Mutating a nanobody against a bacterial HMA domain

An arginine stands midway along a helix of the target, a bacterial HMA domain-containing protein, with acidic and hydrophobic residues on the turns around it. The starting nanobody, 115 residues long, lay across this helix. Every structure and outcome here was computed, and none was checked by experiment.

Target sequence: MPRPPAFGGMRLQPGSRSKRPSPRSATRLRNRYMEKKIVKIPAIGGHYSLIEMRDELSLLEGVKDVKVDITTKQARFIWETPATWEKIKERISAIGYPPQE

Starting nanobody: EVQLVESGGGLVQAGESLRLSCAASGSISSSAFVGWYRQPPGKQREGVAAIERGGEILYAESVKGRFAISKANAKNTVYLQMNSLRPEDTAVYYCKVTQNGERYWGQGTQVTVSS

The predicted pose of the binder on its target:
Amino acid sequence: MPRPPAFGGMRLQPGSRSKRPSPRSATRLRNRYMEKKIVKIPAIGGHYSLIEMRDELSLLEGVKDVKVDITTKQARFIWETPATWEKIKERISAIGYPPQE
Amino acid sequence: EVQLVESGGGLVQAGESLRLSCAASGSISSSAFVGWYRQPPGKQREGVAAIERGGEILYAESVKGRFAISKANAKNTVYLQMNSLRPEDTAVYYCKVTQNGERYWGQGTQVTVSS
Repeated sequence: MPRPPAFGGMRLQPGSRSKRPSPRSATRLRNRYMEKKIVKIPAIGGHYSLIEMRDELSLLEGVKDVKVDITTKQARFIWETPATWEKIKERISAIGYPPQE
Repeated sequence: EVQLVESGGGLVQAGESLRLSCAASGSISSSAFVGWYRQPPGKQREGVAAIERGGEILYAESVKGRFAISKANAKNTVYLQMNSLRPEDTAVYYCKVTQNGERYWGQGTQVTVSS
């Protein structure tokens, strides 16, 4: 089974004029904001799918929970920074579990 | 790095038990994700059982109540106790350890369950 490609990180380049997002007041609280998303993943075949997704996402800092409903093919993801939905989606798609959006 | 070697596979009759072992050449981190996967003949590899970094244990529904995963940290070894084996459990079984940003796979051990 081929490995997914290594996750490449790029530092911001000097001289970029990229817009910086505004500071968020929530970051001053040191509280973690946990985000949640429920999506349909038609490729879920059973609890073995949960094992595979949790294994893959164990490499991604910030993922807090993954649950599946085998009947509805829905998966619930809970995460905080530095994880993002885009990173989660990328990883589970690479192992054969692309979400419907 | 970590090398994984499975043992304990073989040919058994339905209803019998086998215990698989997975010996690691290096330390298995307390925060590692350790697991067993299997590939049945002509099918894709699928997750069977795992211990997550928080110690939570997961099982595929088809093996729940029959299989038990464990690890012995002092021995750098992961086990899979397989009870009440069925012909559909026939597969190559692989140990996997995910730690320190890397994935390590064993070579696989054949389990064949005859009726």

Numbering runs sequentially along each chain, not by an antibody scheme. The arginine is target R54. Each round mutated the working design, the best so far, and was compared with it.

Round 1 combined E52D in CDR2 with K96V in CDR3, and predicted affinity increased. The shorter acid at 52 kept the salt bridge to target R54. Valine gave up the lysine's salt bridge to target D55, but binder Y37 now packed against that aspartate and binder R103 hydrogen-bonded to its backbone. Neither mutation could be credited alone, and both entered the working design.

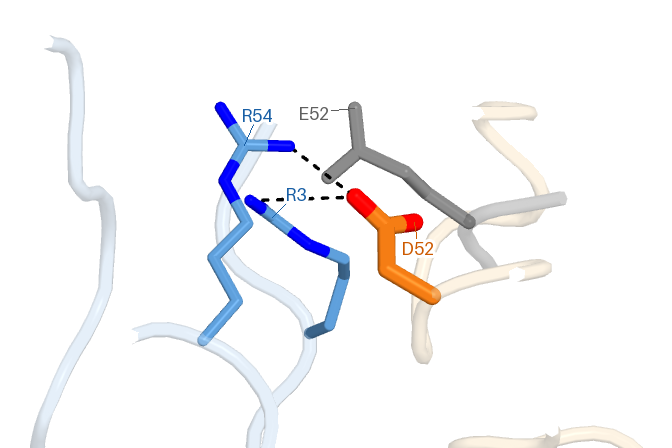
E52D with target R3 and R54, the old side chain in gray, the new in orange and the target's residues in blue. Each close-up shows one of several predicted models, with close polar atoms joined by dashes; some don't hold up in repeat predictions, and the text doesn't count them.

Round 2 tried T98H in CDR3, a large predicted loss. Threonine had hydrogen-bonded to target D55 and rested against S58 and L59. Histidine made hydrogen bonds to both D55 and S58, but the pose shifted and binder R103 lost its backbone hydrogen bond. The ring may have been too bulky for the original arrangement.

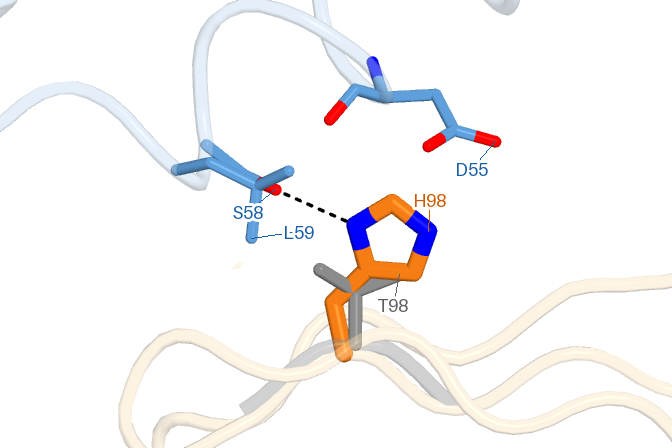
T98H with target D55, S58 and L59, the old binder laid onto the new pose.

Round 3 made A50S in CDR2, which was superior by the score. Both side chains packed against target I51, so the direct contact did not explain the gain. Nearby, binder E56 acquired a salt bridge to target K67, and binder L58 reached target H47 and L50, suggesting that the loop had settled slightly differently. The serine was kept.

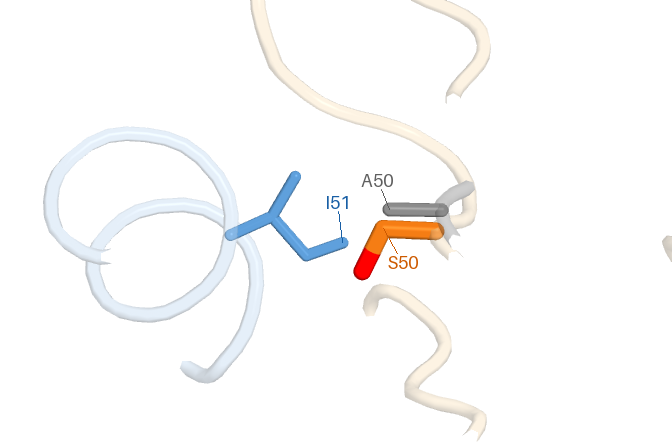
A50S beside target I51.

Round 4 paired D52L with E56F in CDR2, and predicted affinity fell sharply. Both binder acids had formed salt bridges with target R54, and E56 another with K67. With hydrophobic side chains unable to pair with those charges, the model could not place the nanobody reliably.

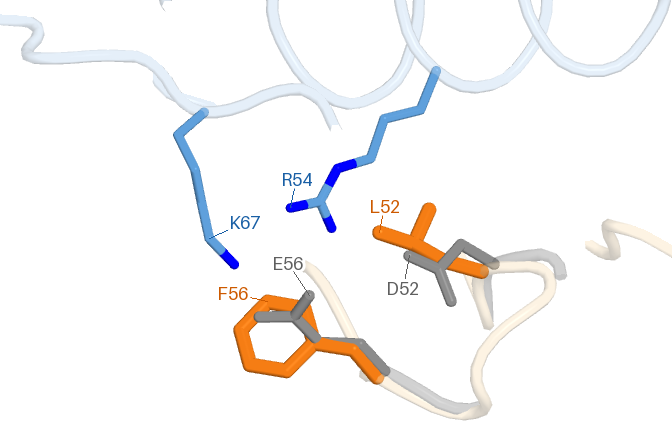
E56F and D52L with target R54 and K67, the variant laid onto the earlier pose.

Round 5, E56K in CDR2 with R103K in CDR3, was far inferior by the score. Lysine at 56 lost the bridges to target R54 and K67 and only grazed D65. Lysine at 103 still paired with target D55 and E56, though without arginine's backbone hydrogen bond. The charge reversal seemed the likelier cause, but it was not isolated.

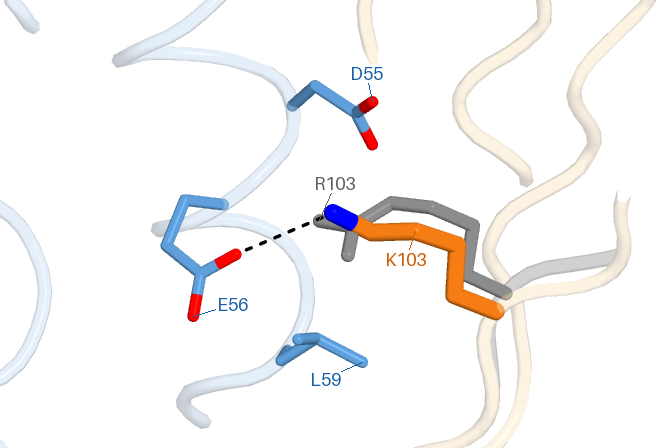
R103K with target D55, E56 and L59.

Round 6 brought S50D and T98S together for a predicted loss. The aspartate stayed against target I51 and added a salt bridge to R54. Serine at 98 kept the hydrogen bond to target D55 but, lacking threonine's methyl group, no longer packed against S58 and L59. That lost packing, or the cost of a charge beside an isoleucine, may have outweighed the new bridge.

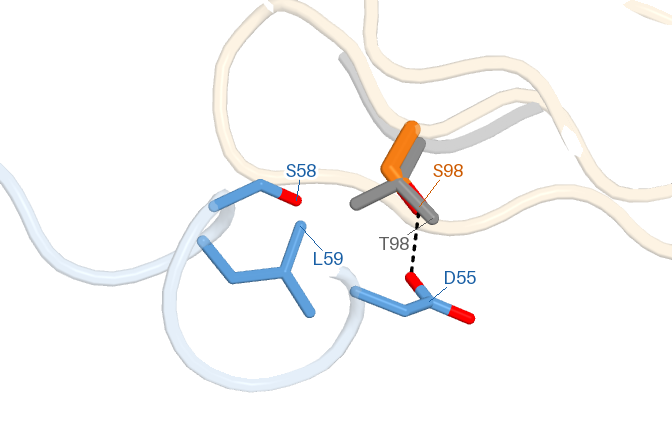
T98S with target D55, S58 and L59.

In round 7, S50M and R53N in CDR2 lowered predicted affinity greatly. Methionine reached both target I51 and R54, while asparagine dropped the contact that binder R53 had made with target S58. The links from binder E56 to target K67 and from binder L58 to target H47 also vanished, perhaps because the longer residue at 50 displaced the loop.

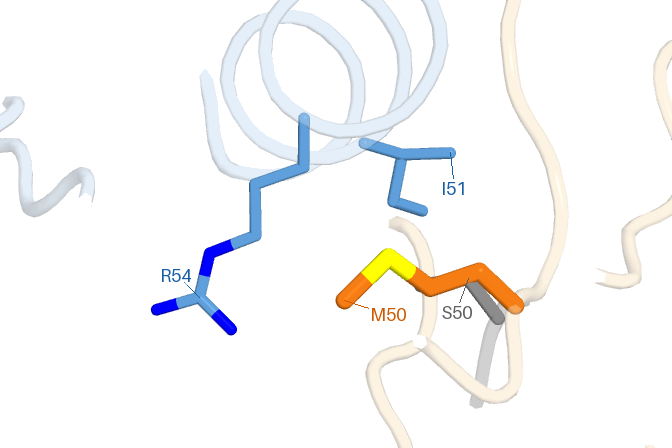
S50M with target I51 and R54.

Round 8 tested D52L alone, and the predicted loss was large. Leucine is close to aspartate in shape but cannot form its salt bridge with target R54, and no dependable pose emerged. This mutation was therefore enough to account for the result of round 4.

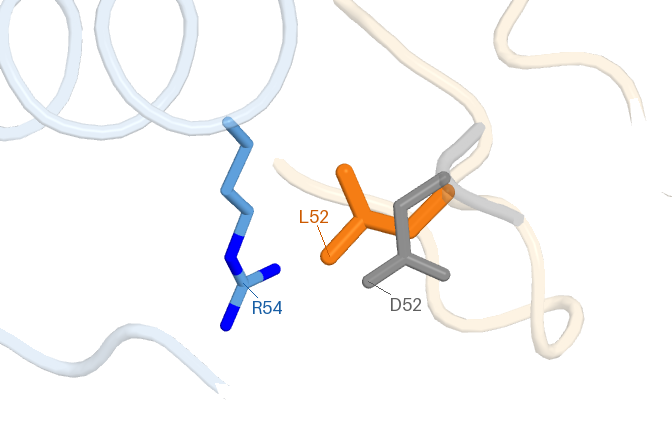
D52L with target R54, the variant laid onto the earlier pose.

Round 9 introduced S31D in CDR1 and G54N in CDR2, giving a predicted gain. Position 31 had no stable contact before or after. Asparagine at 54 made a hydrogen bond that glycine had not, to the backbone of target K64 in a strand beside the helix. Binder F33 also gained packing against target I51, although binder R53 left target S58 and binder R103 lost its backbone hydrogen bond. The asparagine was the more plausible contributor, but the two were not separated, and both joined the working design.

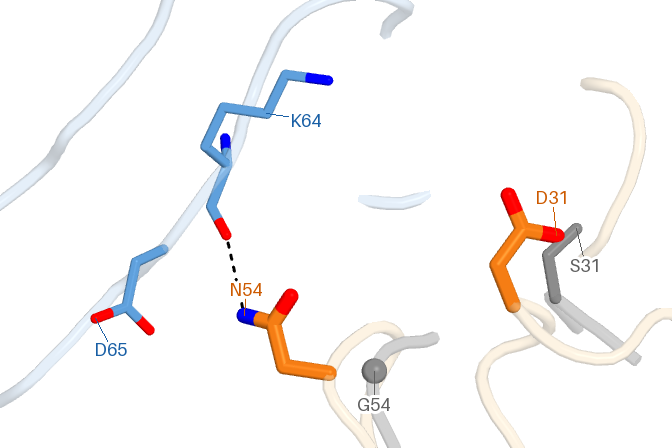
G54N and S31D with target K64 and D65.

Round 10 combined F33I in CDR1 with E56R, and the variant scored far lower. The phenylalanine had covered target I51, R54 and D55, a span that isoleucine would struggle to match. Arginine at 56 put a positive charge where glutamate had paired with target R54 and K67. Either could explain why the pose became uncertain.

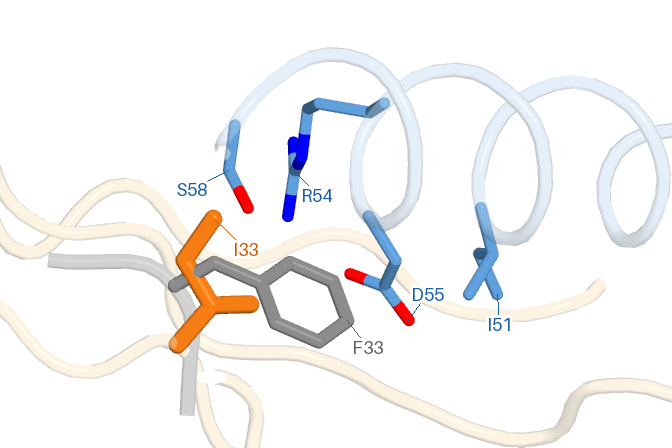
F33I with target L50-adjacent I51, R54, D55 and S58.

With D52S in round 11, predicted affinity dropped steeply. The aspartate had packed against target R54 and paired with its charge, despite lying near the acidic D65. Serine left the model without a settled pose. Since small and polar served no better than hydrophobic, the charge itself appeared to matter.

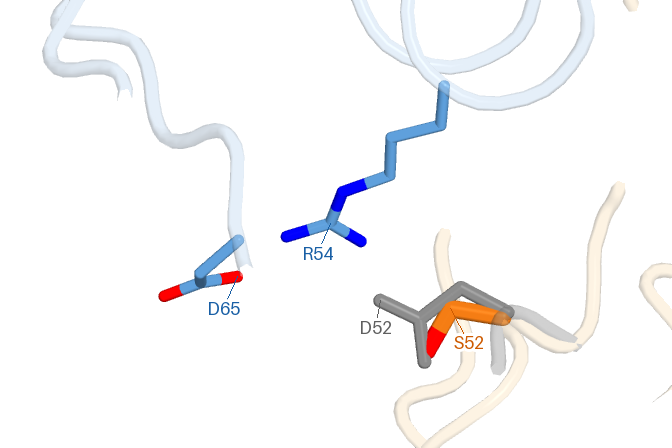
D52S with target R54 and D65, the variant laid onto the earlier pose.

Round 12 made D52Y and T98Y, a large predicted loss. The nanobody adopted a different pose. Tyrosine 52 left target R54 for E56, R91 and A94, and tyrosine 98 left target D55, S58 and L59 for I95 and G96. These new contacts evidently did not make up for the old ones.

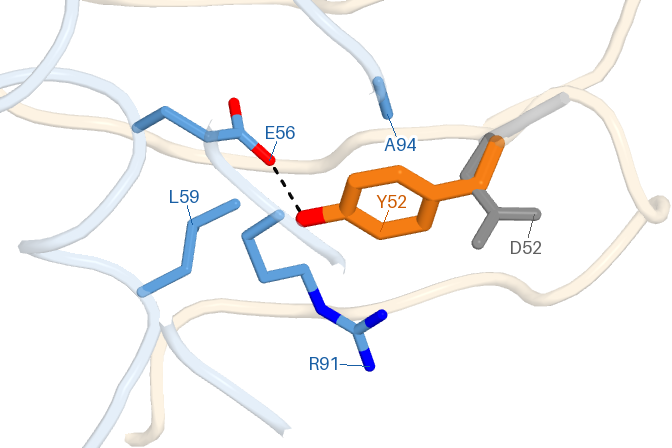
D52Y with target E56, L59, R91 and A94, the old binder laid onto the new pose.

Round 13, L58G in CDR2 with E102L in CDR3, proved inferior by the score. Binder L58 had lain across target H47, L50 and I51, whereas glycine only brushed I51, and binder F33 lost its contact there too. Position 102 hardly reached target L59 in either form, so the missing hydrophobic cover was the likelier cause.

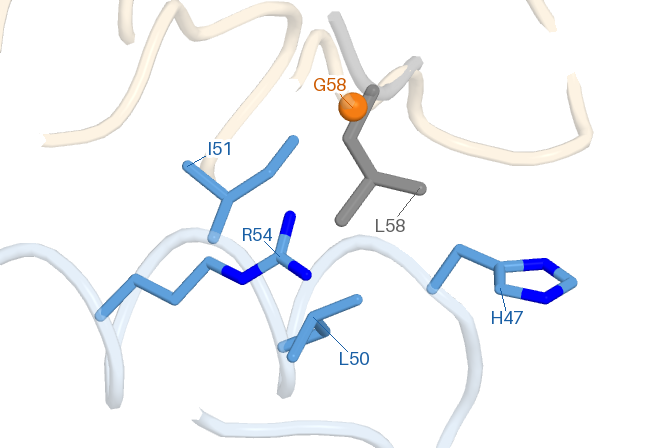
L58G with target H47, L50, I51 and R54.

Round 14 paired S50L with D52N, and predicted affinity decreased greatly. The pose changed, taking residue 50 from target I51 to L59, and residue 52 from target R54 to E56 and I95. Asparagine keeps aspartate's shape without its charge, which fitted the earlier results, though the bulkier leucine may have contributed.

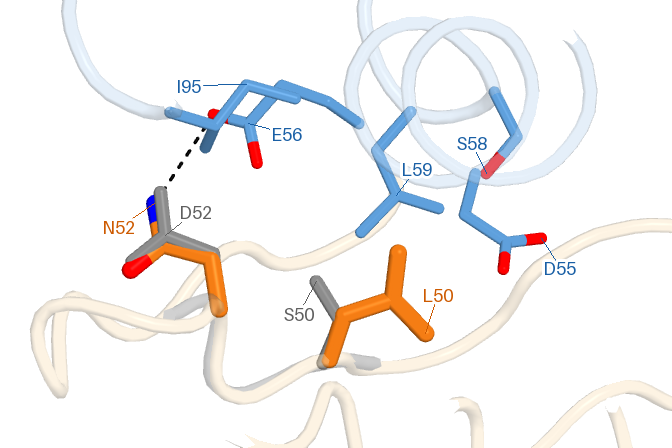
D52N and S50L with target D55, E56, S58, L59 and I95, the old binder laid onto the new pose.

Round 15 tried D52V and Y59F in CDR2 and came out far inferior by the score. No reliable placement was found. Binder Y59 had been only marginally in touch with target H47 and I51, so losing its hydroxyl probably mattered less than losing the bridge to target R54.

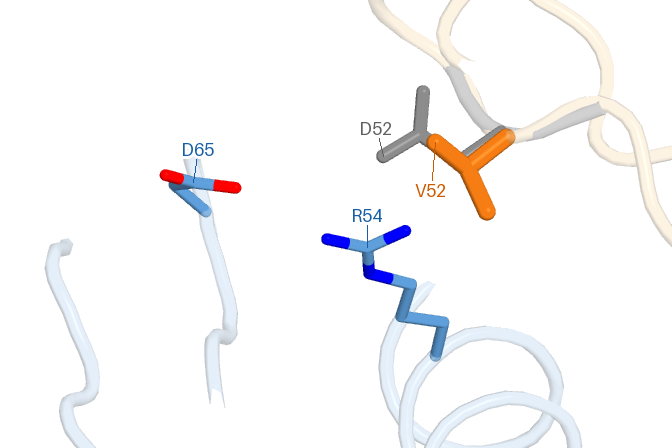
D52V with target R54 and D65, the variant laid onto the earlier pose.

In round 16, V96G and R103F in CDR3 produced a large predicted loss. Binder R103 had paired with target D55 and E56 while its stem lay against L59. Phenylalanine could offer packing but no charge, and the pose was no longer well defined. Valine 96 had scarcely met the target, though glycine there may have loosened the loop.

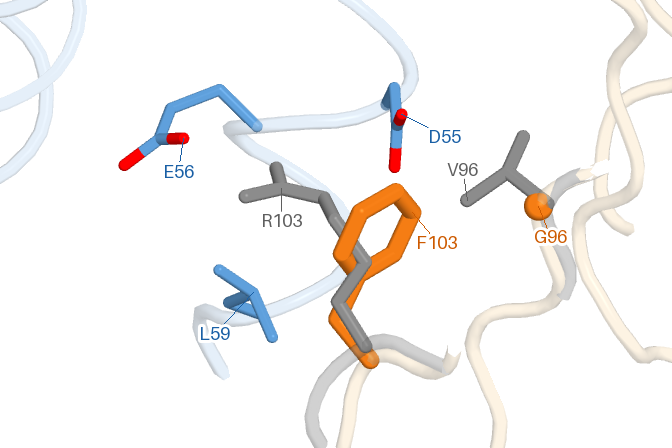
R103F and V96G with target D55, E56 and L59, the variant laid onto the earlier pose.

Round 17 combined S50A with D52T, and predicted affinity was much reduced. Alanine had packed against target I51 in earlier designs without upsetting the pose. The failure to dock convincingly thus pointed mainly to threonine, another neutral residue facing target R54.

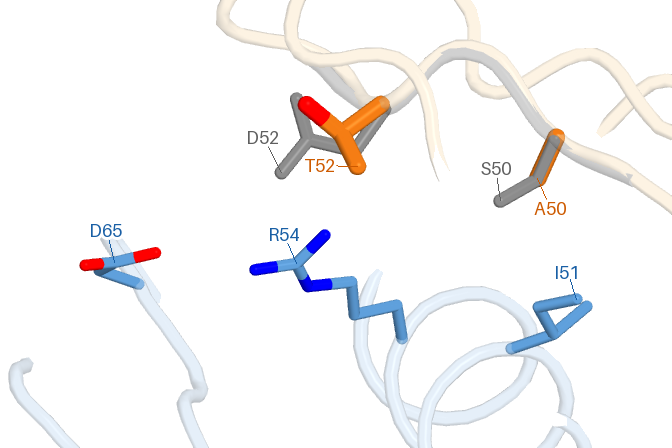
D52T and S50A with target I51, R54 and D65, the variant laid onto the earlier pose.

Round 18 made F33K and R103N, for a heavy predicted loss. Lysine replaced the ring over target I51, R54 and D55 with a charge likely to repel R54. Asparagine could not supply the salt bridges from 103 to target D55 and E56. The model gave no trustworthy pose, and the two effects could not be told apart.

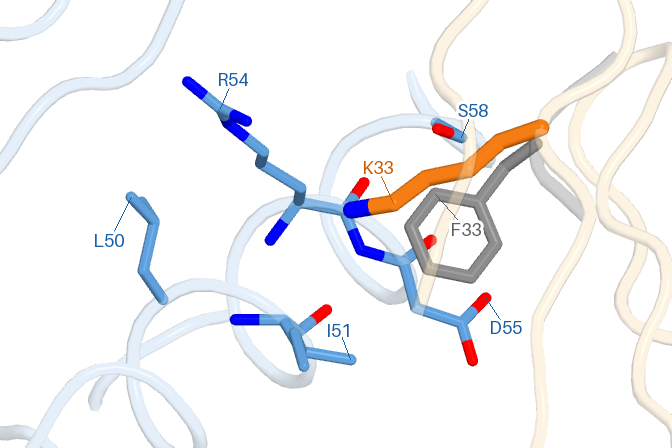
F33K with target L50, I51, R54, D55 and S58, the variant laid onto the earlier pose.

The best design overall came from round 9 and carried S31D, A50S, E52D, G54N and K96V. It was far superior to the start by the score, and its interface was modelled with confidence.

Final nanobody: EVQLVESGGGLVQAGESLRLSCAASGSISSDAFVGWYRQPPGKQREGVASIDRNGEILYAESVKGRFAISKANAKNTVYLQMNSLRPEDTAVYYCVVTQNGERYWGQGTQVTVSS

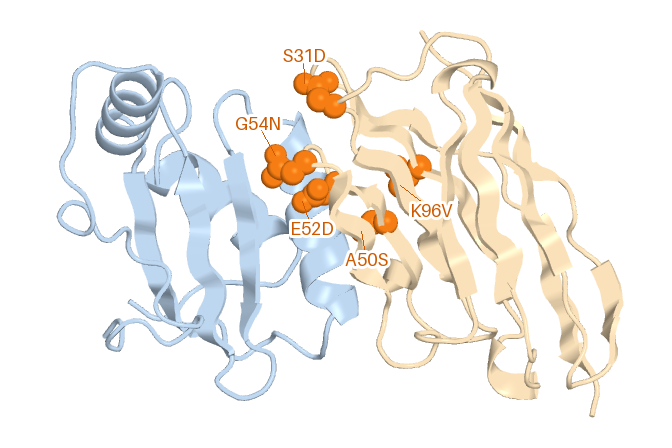
The final complex, with the target in pale blue, the binder in pale orange and the side chains that differ from the start as orange spheres.

The predictions favored a binder that matches both charged patches of this helix. The clearest requirement was an acid at binder 52 facing target R54, where every neutral replacement came with a large predicted loss. On evidence from paired mutations, they also favored glutamate at 56 for target R54 and K67, and arginine at 103 for target D55 and E56. Around target I51, they preferred an aromatic ring at 33, leucine at 58 and a small neutral residue at 50, with serine ahead of alanine. Threonine at 98 suited target D55, S58 and L59, and asparagine at 54 offered a hydrogen bond to the K64 backbone. Framework Y37 and E61 hydrogen-bonded to target D55 and H47 but were never varied. The changes to avoid were removing or reversing those binder charges, adding bulk at 50 or 98, and stripping away the hydrophobic cover over target I51.